The target is a DUF2521 family protein from Bacillaceae.

Target sequence: MGVIFTFKEKRRQKQMIFEKRALRELSLESLRASISRFLKEQPIKNRSIESIMEDYFLESAIESYLLGARYSKFSYYGEQVDAIRNRSLEEEKHLVNHLYHYFYFAGGLEDAANKQEVIYEKCKGFVETWWREGFHKGERRYKLRLIR

Starting binder sequence: MSEEEKMKKAVKKVEKAFEKVKKELETDNYEDALRNFFKKIKDVLDKFDPDKFPDHFEEIRKINKKLVKELDKGEK

This is the structural model for those sequences.
Amino acid sequence: MGVIFTFKEKRRQKQMIFEKRALRELSLESLRASISRFLKEQPIKNRSIESIMEDYFLESAIESYLLGARYSKFSYYGEQVDAIRNRSLEEEKHLVNHLYHYFYFAGGLEDAANKQEVIYEKCKGFVETWWREGFHKGERRYKLRLIR
Amino acid sequence: MSEEEKMKKAVKKVEKAFEKVKKELETDNYEDALRNFFKKIKDVLDKFDPDKFPDHFEEIRKINKKLVKELDKGEK
């Protein structure tokens, strides 16, 4: 394989580089604190299951962060954040639904019917928090490019 | 293969992963077996909508309840 790539392959490489740089600005300390806060409010009794859930929340937060960073380019095109979030709405819903169902069905929660709405809203807030953090970091990087 | 047949196969994979956890409970492979079990559940959630397959997801929840009970036997 030579060093020459098609237009589609070059665009994918630029997106991956952008995402890797956004990940360098991700505070793992803040992320783990957010996970700890969530699990303190919704405790899991089994320590091995709790550890597995912590790893899953980490993955979910990273995916949410990268989703926000990917959509930050529309701020460069002049769109307002509310309109930009509408563009990512289905992808965000997928992340929220996946996190919620994984936590509810797989996390060892029993008899949580009266807490379903509360847990879903907490999952939605968790995804939104990291989406917004990724969006902010991506937006800041675009502003730096414009100044330079 | 139909979406229901795919879902039944996925539930069977979760069942097999559960049996592996039971087999490995007191071995060095316990954590890997447990992570694989939750990976199979994640794989199901990646492919199937719980609202379209409520009965199958209830089967998975029952398997998870059995898992939690097995793990609680050794928990203090």
């Amino acid at each position: 394989m030579g060093v020459i790539f098609t237009f589609k392959e070059k665009r994918r490489q630029k997106q991956m580089i952008f995402e890797k740089r956004a990940l360098r600005e991700l505070s793992l300390e803040s992320l783990r604190a957010s996970i700890s806060r969530f699990l303190k409010e919704q405790p899991i009794k089994n320590r091995s299951i709790e550890s597995i859930m912590e790893d899953y929340f980490l993955e979910s937060a990273i995916e949410s962060y990268l989703l926000g960073a990917r959509y930050s380019k529309f701020s460069y095109y002049g769109e307002q954040v509310d309109a930009i979030r509408n563009r990512s709405l289905e992808e965000e819903k997928h992340l929220v639904n996946h996190l919620y169902h994984y936590f509810y069905f797989a996390g060892g929660l029993e008899d949580a019917a009266n807490k379903q709405e509360v847990i879903y809203e907490k999952c939605k807030g968790f995804v939104e928090t990291w989406w917004r953090e990724g969006f902010h970091k991506g937006e800041r990087r675009y502003k730096l490019r414009l100044i330079r | 293969m139909s979406e229901e047949e795919k879902m039944k196969k996925a539930v069977k994979k979760v069942e097999k992963a559960f049996e592996k956890v039971k087999k490995e409970l007191e071995t060095d492979n316990y954590e890997d077996a447990l992570r694989n079990f939750f990976k199979k559940i994640k794989d199901v959630l990646d492919k199937f909508d719980p609202d379209k397959f409520p009965d199958h997801f209830e089967e998975i929840r029952k398997i998870n309840k059995k898992l939690v009970k097995e793990l609680d036997k050794g928990e203090k």

All structures and changes in binding described here come from computation, and none has been measured.

Trial 1 edits the binder from F to L at position 38 and K to Q at position 65. The pair is predicted to be tolerated, with no real gain, and the starting sequence remains the working design. In helix 2, binder F38 lies against target I49, I52, Y102 and A106. The smaller leucine keeps the aliphatic contacts and meets Y102 through a backbone hydrogen bond instead. Neither residue at position 65, in helix 3, touches the target consistently.

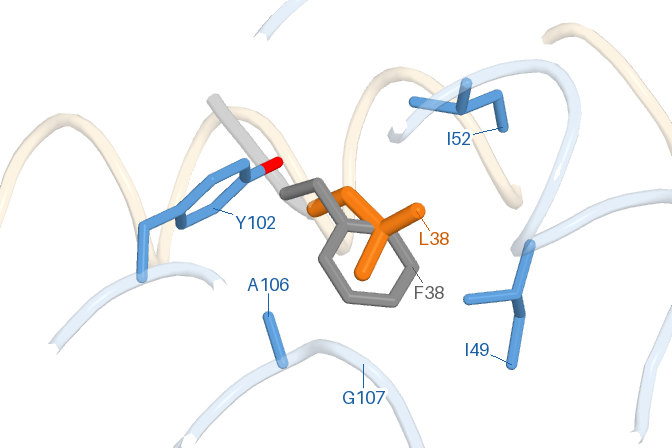
F to L at position 38 near target I49, I52, Y102 and A106, with the old side chain gray, the new one orange and target residues blue. Each close-up shows one of several predicted models, with close polar atoms joined by dashes; the text counts only contacts that most of the models share.

Trial 2 combines F to L at position 38, R to Q at position 61 and L to Y at position 71. The modelled interface deteriorates sharply, and the binder cannot be placed reliably. Since L38 was tolerated before, suspicion falls on helix 3, where binder R61 rested on target Y104 and binder L71 on target N46 and I49.

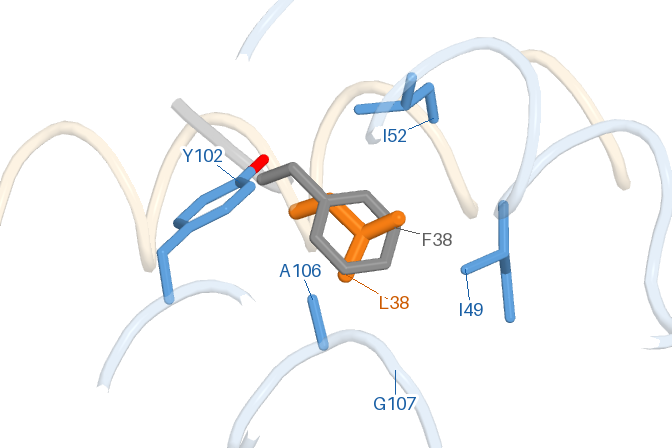
F to L at position 38, with target I49, I52, Y102 and A106.

Trial 3 changes K to Y at position 42 and D to L at position 46, both in helix 2. This is expected to hurt. Binder K42 lay along target Y56, H98 and Y102, while binder D46 hydrogen-bonded to H98. Both charges are removed and leucine cannot form that bond, but the new binding mode is too uncertain to identify a cause.

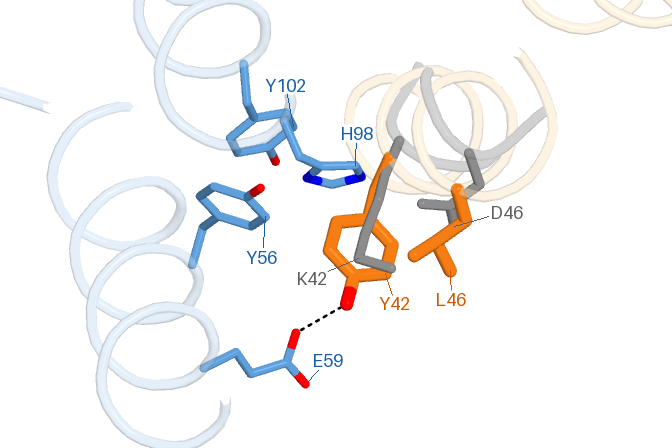
K to Y at position 42 and D to L at position 46, with target Y56, E59, H98 and Y102.

Trial 4 introduces E to L at position 31, N to K at position 64 and V to N at position 68. By the model, this variant is far less likely to bind, and its placement is unresolved. The edits replace the binder's hydrogen-bonding partners for target S48 (E31) and the target F105 backbone (N64), and put a polar group near target I49. Any of these could contribute.

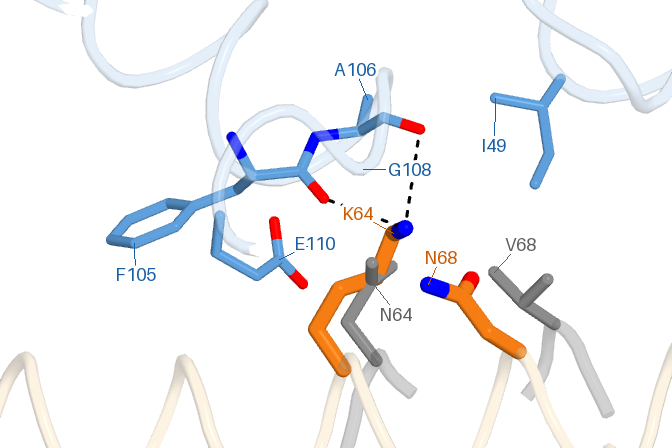
N to K at position 64 and V to N at position 68, with target I49, F105, A106 and G108.

Trial 5 makes Y to D at position 30 and F to H at position 57. These edits are predicted to destabilize the complex, and no dependable arrangement emerges. Binder Y30 touched and hydrogen-bonded to target S48, and binder F57, in helix 3, lay against target F105. The more polar histidine may be a poorer partner for that hydrophobic ring.

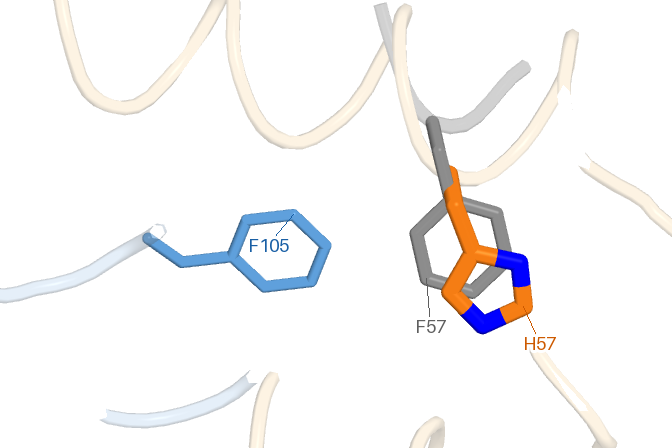
F to H at position 57, with target F105.

Trial 6 carries L to N at position 34, L to V at position 45 and K to S at position 65. The set is predicted to be severely damaging and leaves the binder's position uncertain. In helix 2, binder L34 covered target S48 and I52, and binder L45 met target H101 and Y102. A polar asparagine facing I52 is a plausible cause, although it is not tested alone.

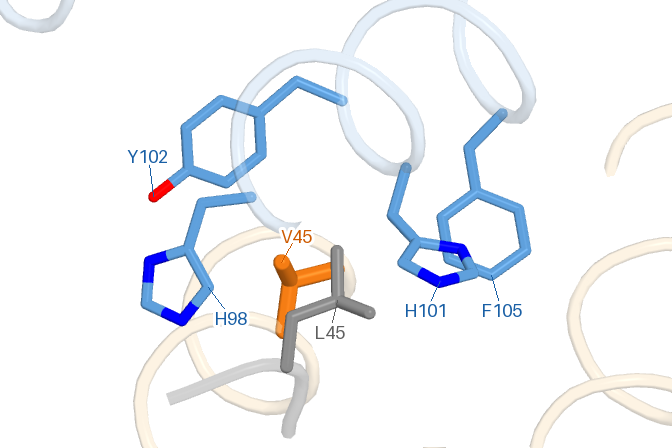
L to V at position 45, with target H98, H101, Y102 and F105.

Trial 7 changes Y to S at position 30, K to Y at position 42 and D to R at position 46. The modelled interface deteriorates. Binder S30 no longer reaches target S48, and binder L34 also loses it. Binder Y42 keeps target Y56 and Y102 but not H98, which binder R46 touches without the former hydrogen bond. Both variants with Y42 fare worse, hinting that lysine suits this site better.

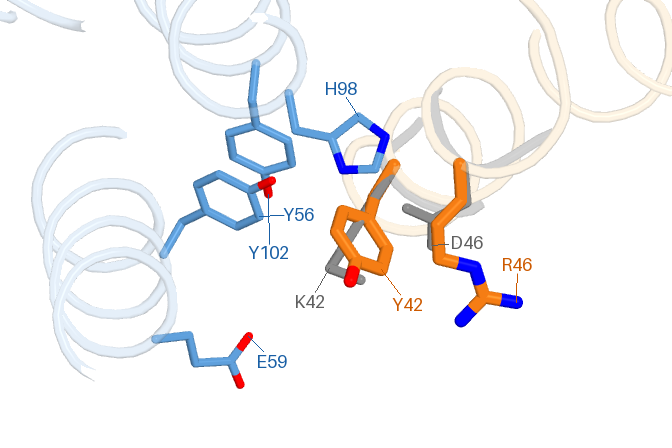
K to Y at position 42 and D to R at position 46, with target Y56, E59, H98 and Y102.

Trial 8 pairs F to L at position 38 with N to T at position 64. The edits are predicted to stabilize the complex, and both enter the working design. Binder T64 preserves the hydrogen bond to the target F105 backbone and adds contact with target A106 and G108. Binder R61 and K65 gain salt bridges to target D111. Because L38 brought no gain in trial 1, threonine is the likelier source, perhaps because its hydroxyl and methyl groups combine bonding with a close fit.

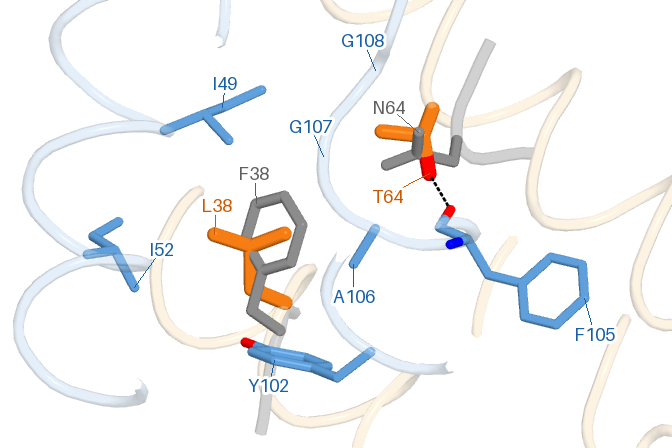
F to L at position 38 and N to T at position 64, with target I49, I52, Y102, F105, A106 and G108.

Trial 9 makes L to M at position 38, R to N at position 61 and T to N at position 64. This is expected to hurt greatly. Binder M38 adds contact with target Y102, but the short N61 loses target Y104 and the D111 salt bridge, keeping only F105. Binder N64 retains its backbone hydrogen bond and gives up target G108. The losses along helix 3 may outweigh anything methionine adds.

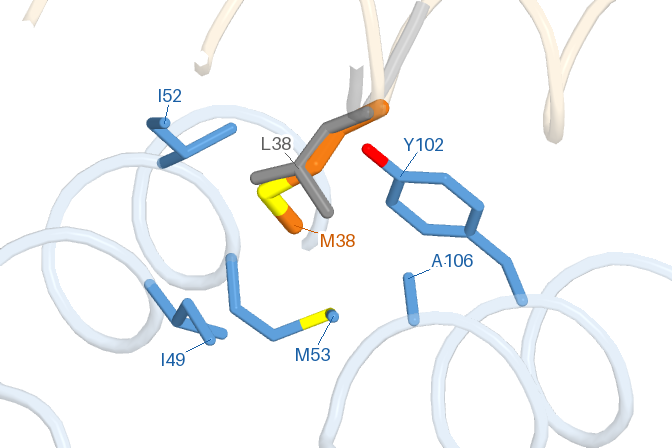
L to M at position 38, with target I49, I52, Y102 and A106.

Trial 10 introduces L to V at position 45, D to K at position 46 and E to Q at position 75. The modelled interface improves, and all are carried forward. Binder V45 keeps target H101 and Y102, K46 rests on target H98 in place of a hydrogen bond, and Q75, like the glutamate, only grazes target N46. Binder I41 gains target F105 and binder K42 forms a salt bridge with target E59, although the D111 bridges disappear. Removing an acid near E59 may help, but the edits to position 46 in trials 3 and 7 also did so without an overall gain.

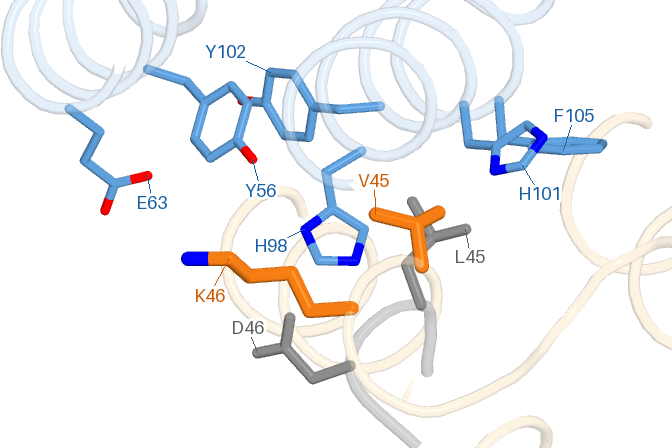
L to V at position 45 and D to K at position 46, with target Y56, E63, H98, H101, Y102 and F105.

Trial 11 changes L to W at position 34, R to V at position 61 and Q to Y at position 75. The variant is predicted to destabilize the complex strongly, and it has no trustworthy placement. Tryptophan may crowd the space binder L34 filled against target S48, I49 and I52. Valine is probably too short to replace binder R61, which spanned target Y104, F105 and G108 and hydrogen-bonded to the L109 backbone.

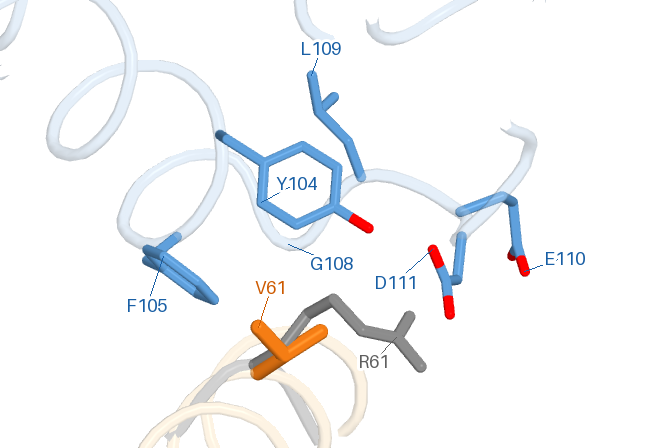
R to V at position 61, laid onto the earlier design's pose, with target Y104, F105, G108 and L109.

Trial 12 combines P to I at position 50, V to I at position 68 and L to A at position 71. The model makes this variant less likely to bind. Binder I50, in the loop after helix 2, keeps target H101 and F105, and I68 makes firmer contact with target N46 and I49. Binder A71, however, loses I49 and scarcely reaches N46, while binder I41 loses F105. The missing leucine bulk is a reasonable explanation.

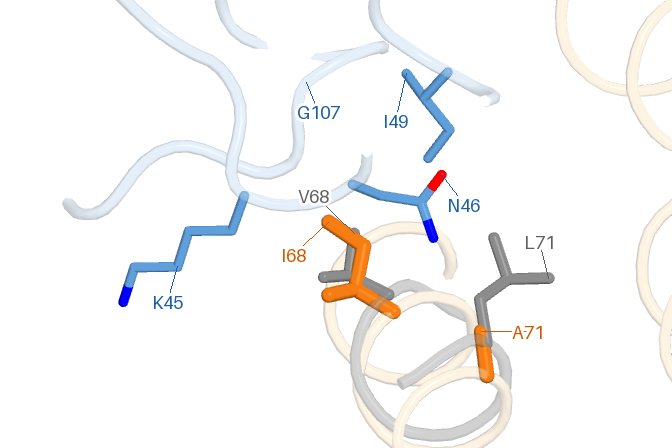
V to I at position 68 and L to A at position 71, with target K45, N46, I49 and G107.

Trial 13 makes R to K at position 35, I to V at position 41 and F to L at position 57. These edits are predicted to be highly damaging, and the binding mode becomes uncertain. Binder R35 touched target I52 and formed a salt bridge with D55, binder I41 met target F105 and A106, and binder F57 also met F105. Each edit is conservative, but shrinking both partners of F105 may leave it poorly covered.

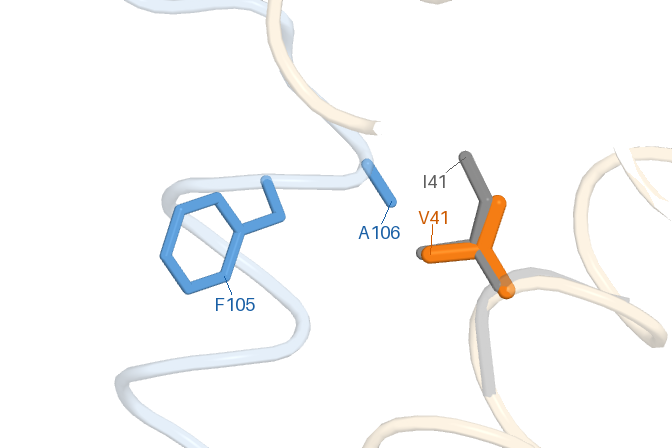
I to V at position 41, with target F105 and A106.

Trial 14 changes V to I at position 68 and Q to M at position 75. The modelled interface is essentially unchanged, and the working design is retained. Binder I68 again settles against target N46 and I49 without evident benefit, and M75 only brushes N46. This points to the other edits as the source of the loss in trial 12.

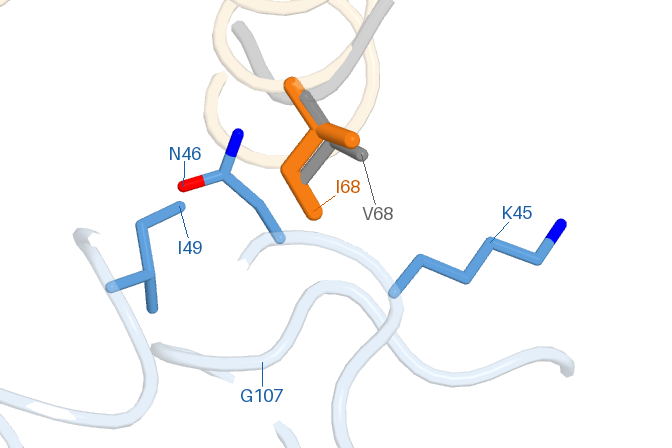
V to I at position 68, with target K45, N46, I49 and G107.

Trial 15 pairs L to I at position 34 with P to T at position 50. The modelled interface deteriorates markedly. Binder I34 keeps target I52 but loses S48 and I49, suggesting that leucine's shape matters as well as its hydrophobicity. The more polar binder T50 keeps target H101 but loses F105. Either loss could be responsible.

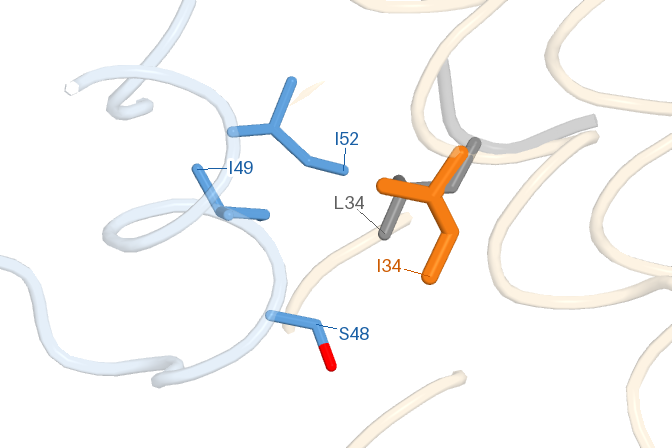
L to I at position 34, with target S48, I49 and I52.

Trial 16 introduces L to S at position 34, L to I at position 71 and D to I at position 72. Together they are expected to hurt badly, and no reliable complex is obtained. Binder D72 had only a glancing contact with target N46, whereas both leucines lay against target I49. Disturbing that hydrophobic cover, especially with a small polar serine, is the likelier problem.

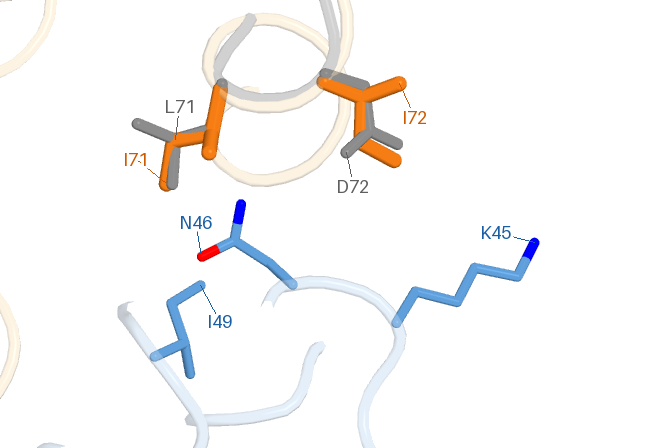
L to I at position 71 and D to I at position 72, laid onto the earlier design's pose, with target K45, N46 and I49.

Trial 17 makes P to V at position 50, F to Y at position 53 and K to N at position 65. The combination is predicted to be advantageous and becomes the working design. Binder V50 retains target H101 and F105, and loop position 53 stays clear of the target. Binder N65 gives up the lysine's salt bridge to target E110, and binder R61 loses target G108 and L109. The contacts do not explain this gain.

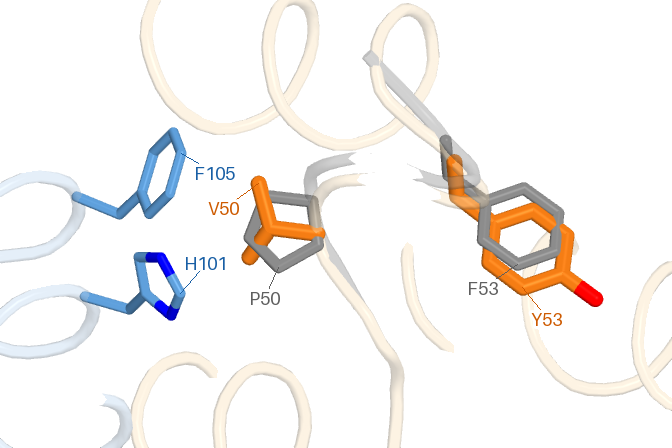
P to V at position 50 and F to Y at position 53, with target H101 and F105.

Trial 18 changes L to M at position 38, K to R at position 42 and T to L at position 64. By the model, binding becomes much less likely. Binder R42 reproduces the lysine's contacts, but M38 trades target I49 and A106 for Y102. Binder L64 cannot make the side-chain hydrogen bond to the target F105 backbone, and it loses A106. Binder L34 and I41 also lose contacts, suggesting that the hydrophobic centre has shifted.

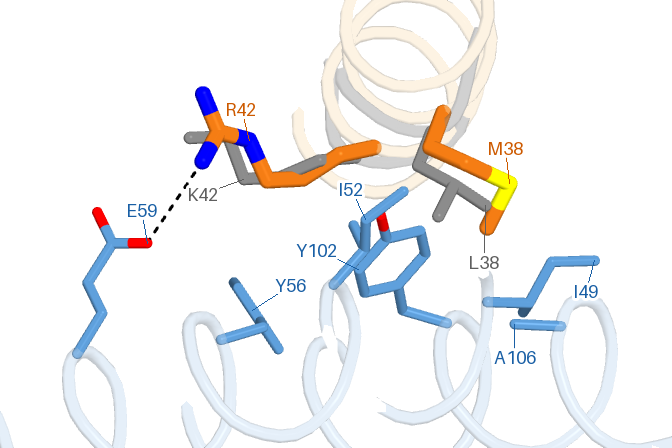
L to M at position 38 and K to R at position 42, with target I49, I52, Y56, E59, Y102 and A106.

The best design is that of trial 17, which also carries the edits from trials 8 and 10. It has a confidently modelled interface and is predicted to be far more likely to bind than the starting sequence.

Final binder sequence: MSEEEKMKKAVKKVEKAFEKVKKELETDNYEDALRNFLKKIKDVVKKFDVDKYPDHFEEIRKITNKLVKELDKGQK

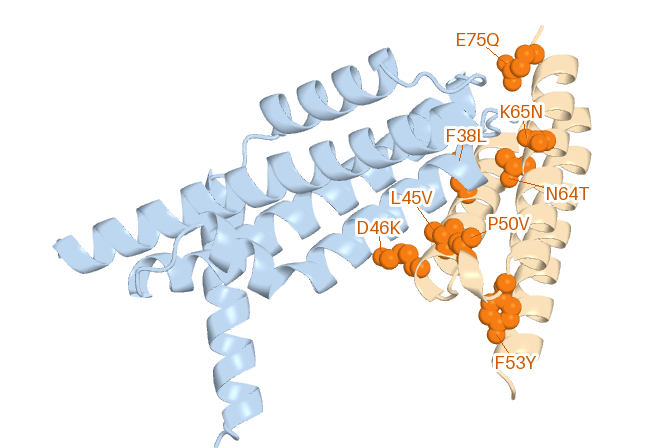
The final complex, with the target pale blue, the binder pale orange and side chains that differ from the start as orange spheres.

Against this target, the predictions favor closely fitted hydrophobic side chains on binder helices 2 and 3. Leucines at binder positions 34, 38 and 71 cover target I49, with the first two also meeting I52. Binder I41, V50 and F57 surround target F105, and V45 rests on target H101 and Y102. Binder position 64 is best served by a small hydrogen-bonding residue, threonine, facing the F105 backbone and A106. Long basic side chains complete the modelled interface: binder R35 pairs with target D55, K42 and K46 pair with target E59, and R61 lies along target Y104 and F105.

The predictions disfavor replacing binder L34, R61 or L71, shrinking the partners of target F105, and placing methionine at position 38, tyrosine at 42 or a long side chain at 64. These edits were always tested alongside others, so their individual costs remain inferred. Binder positions 65, 68 and 75 appear more permissive.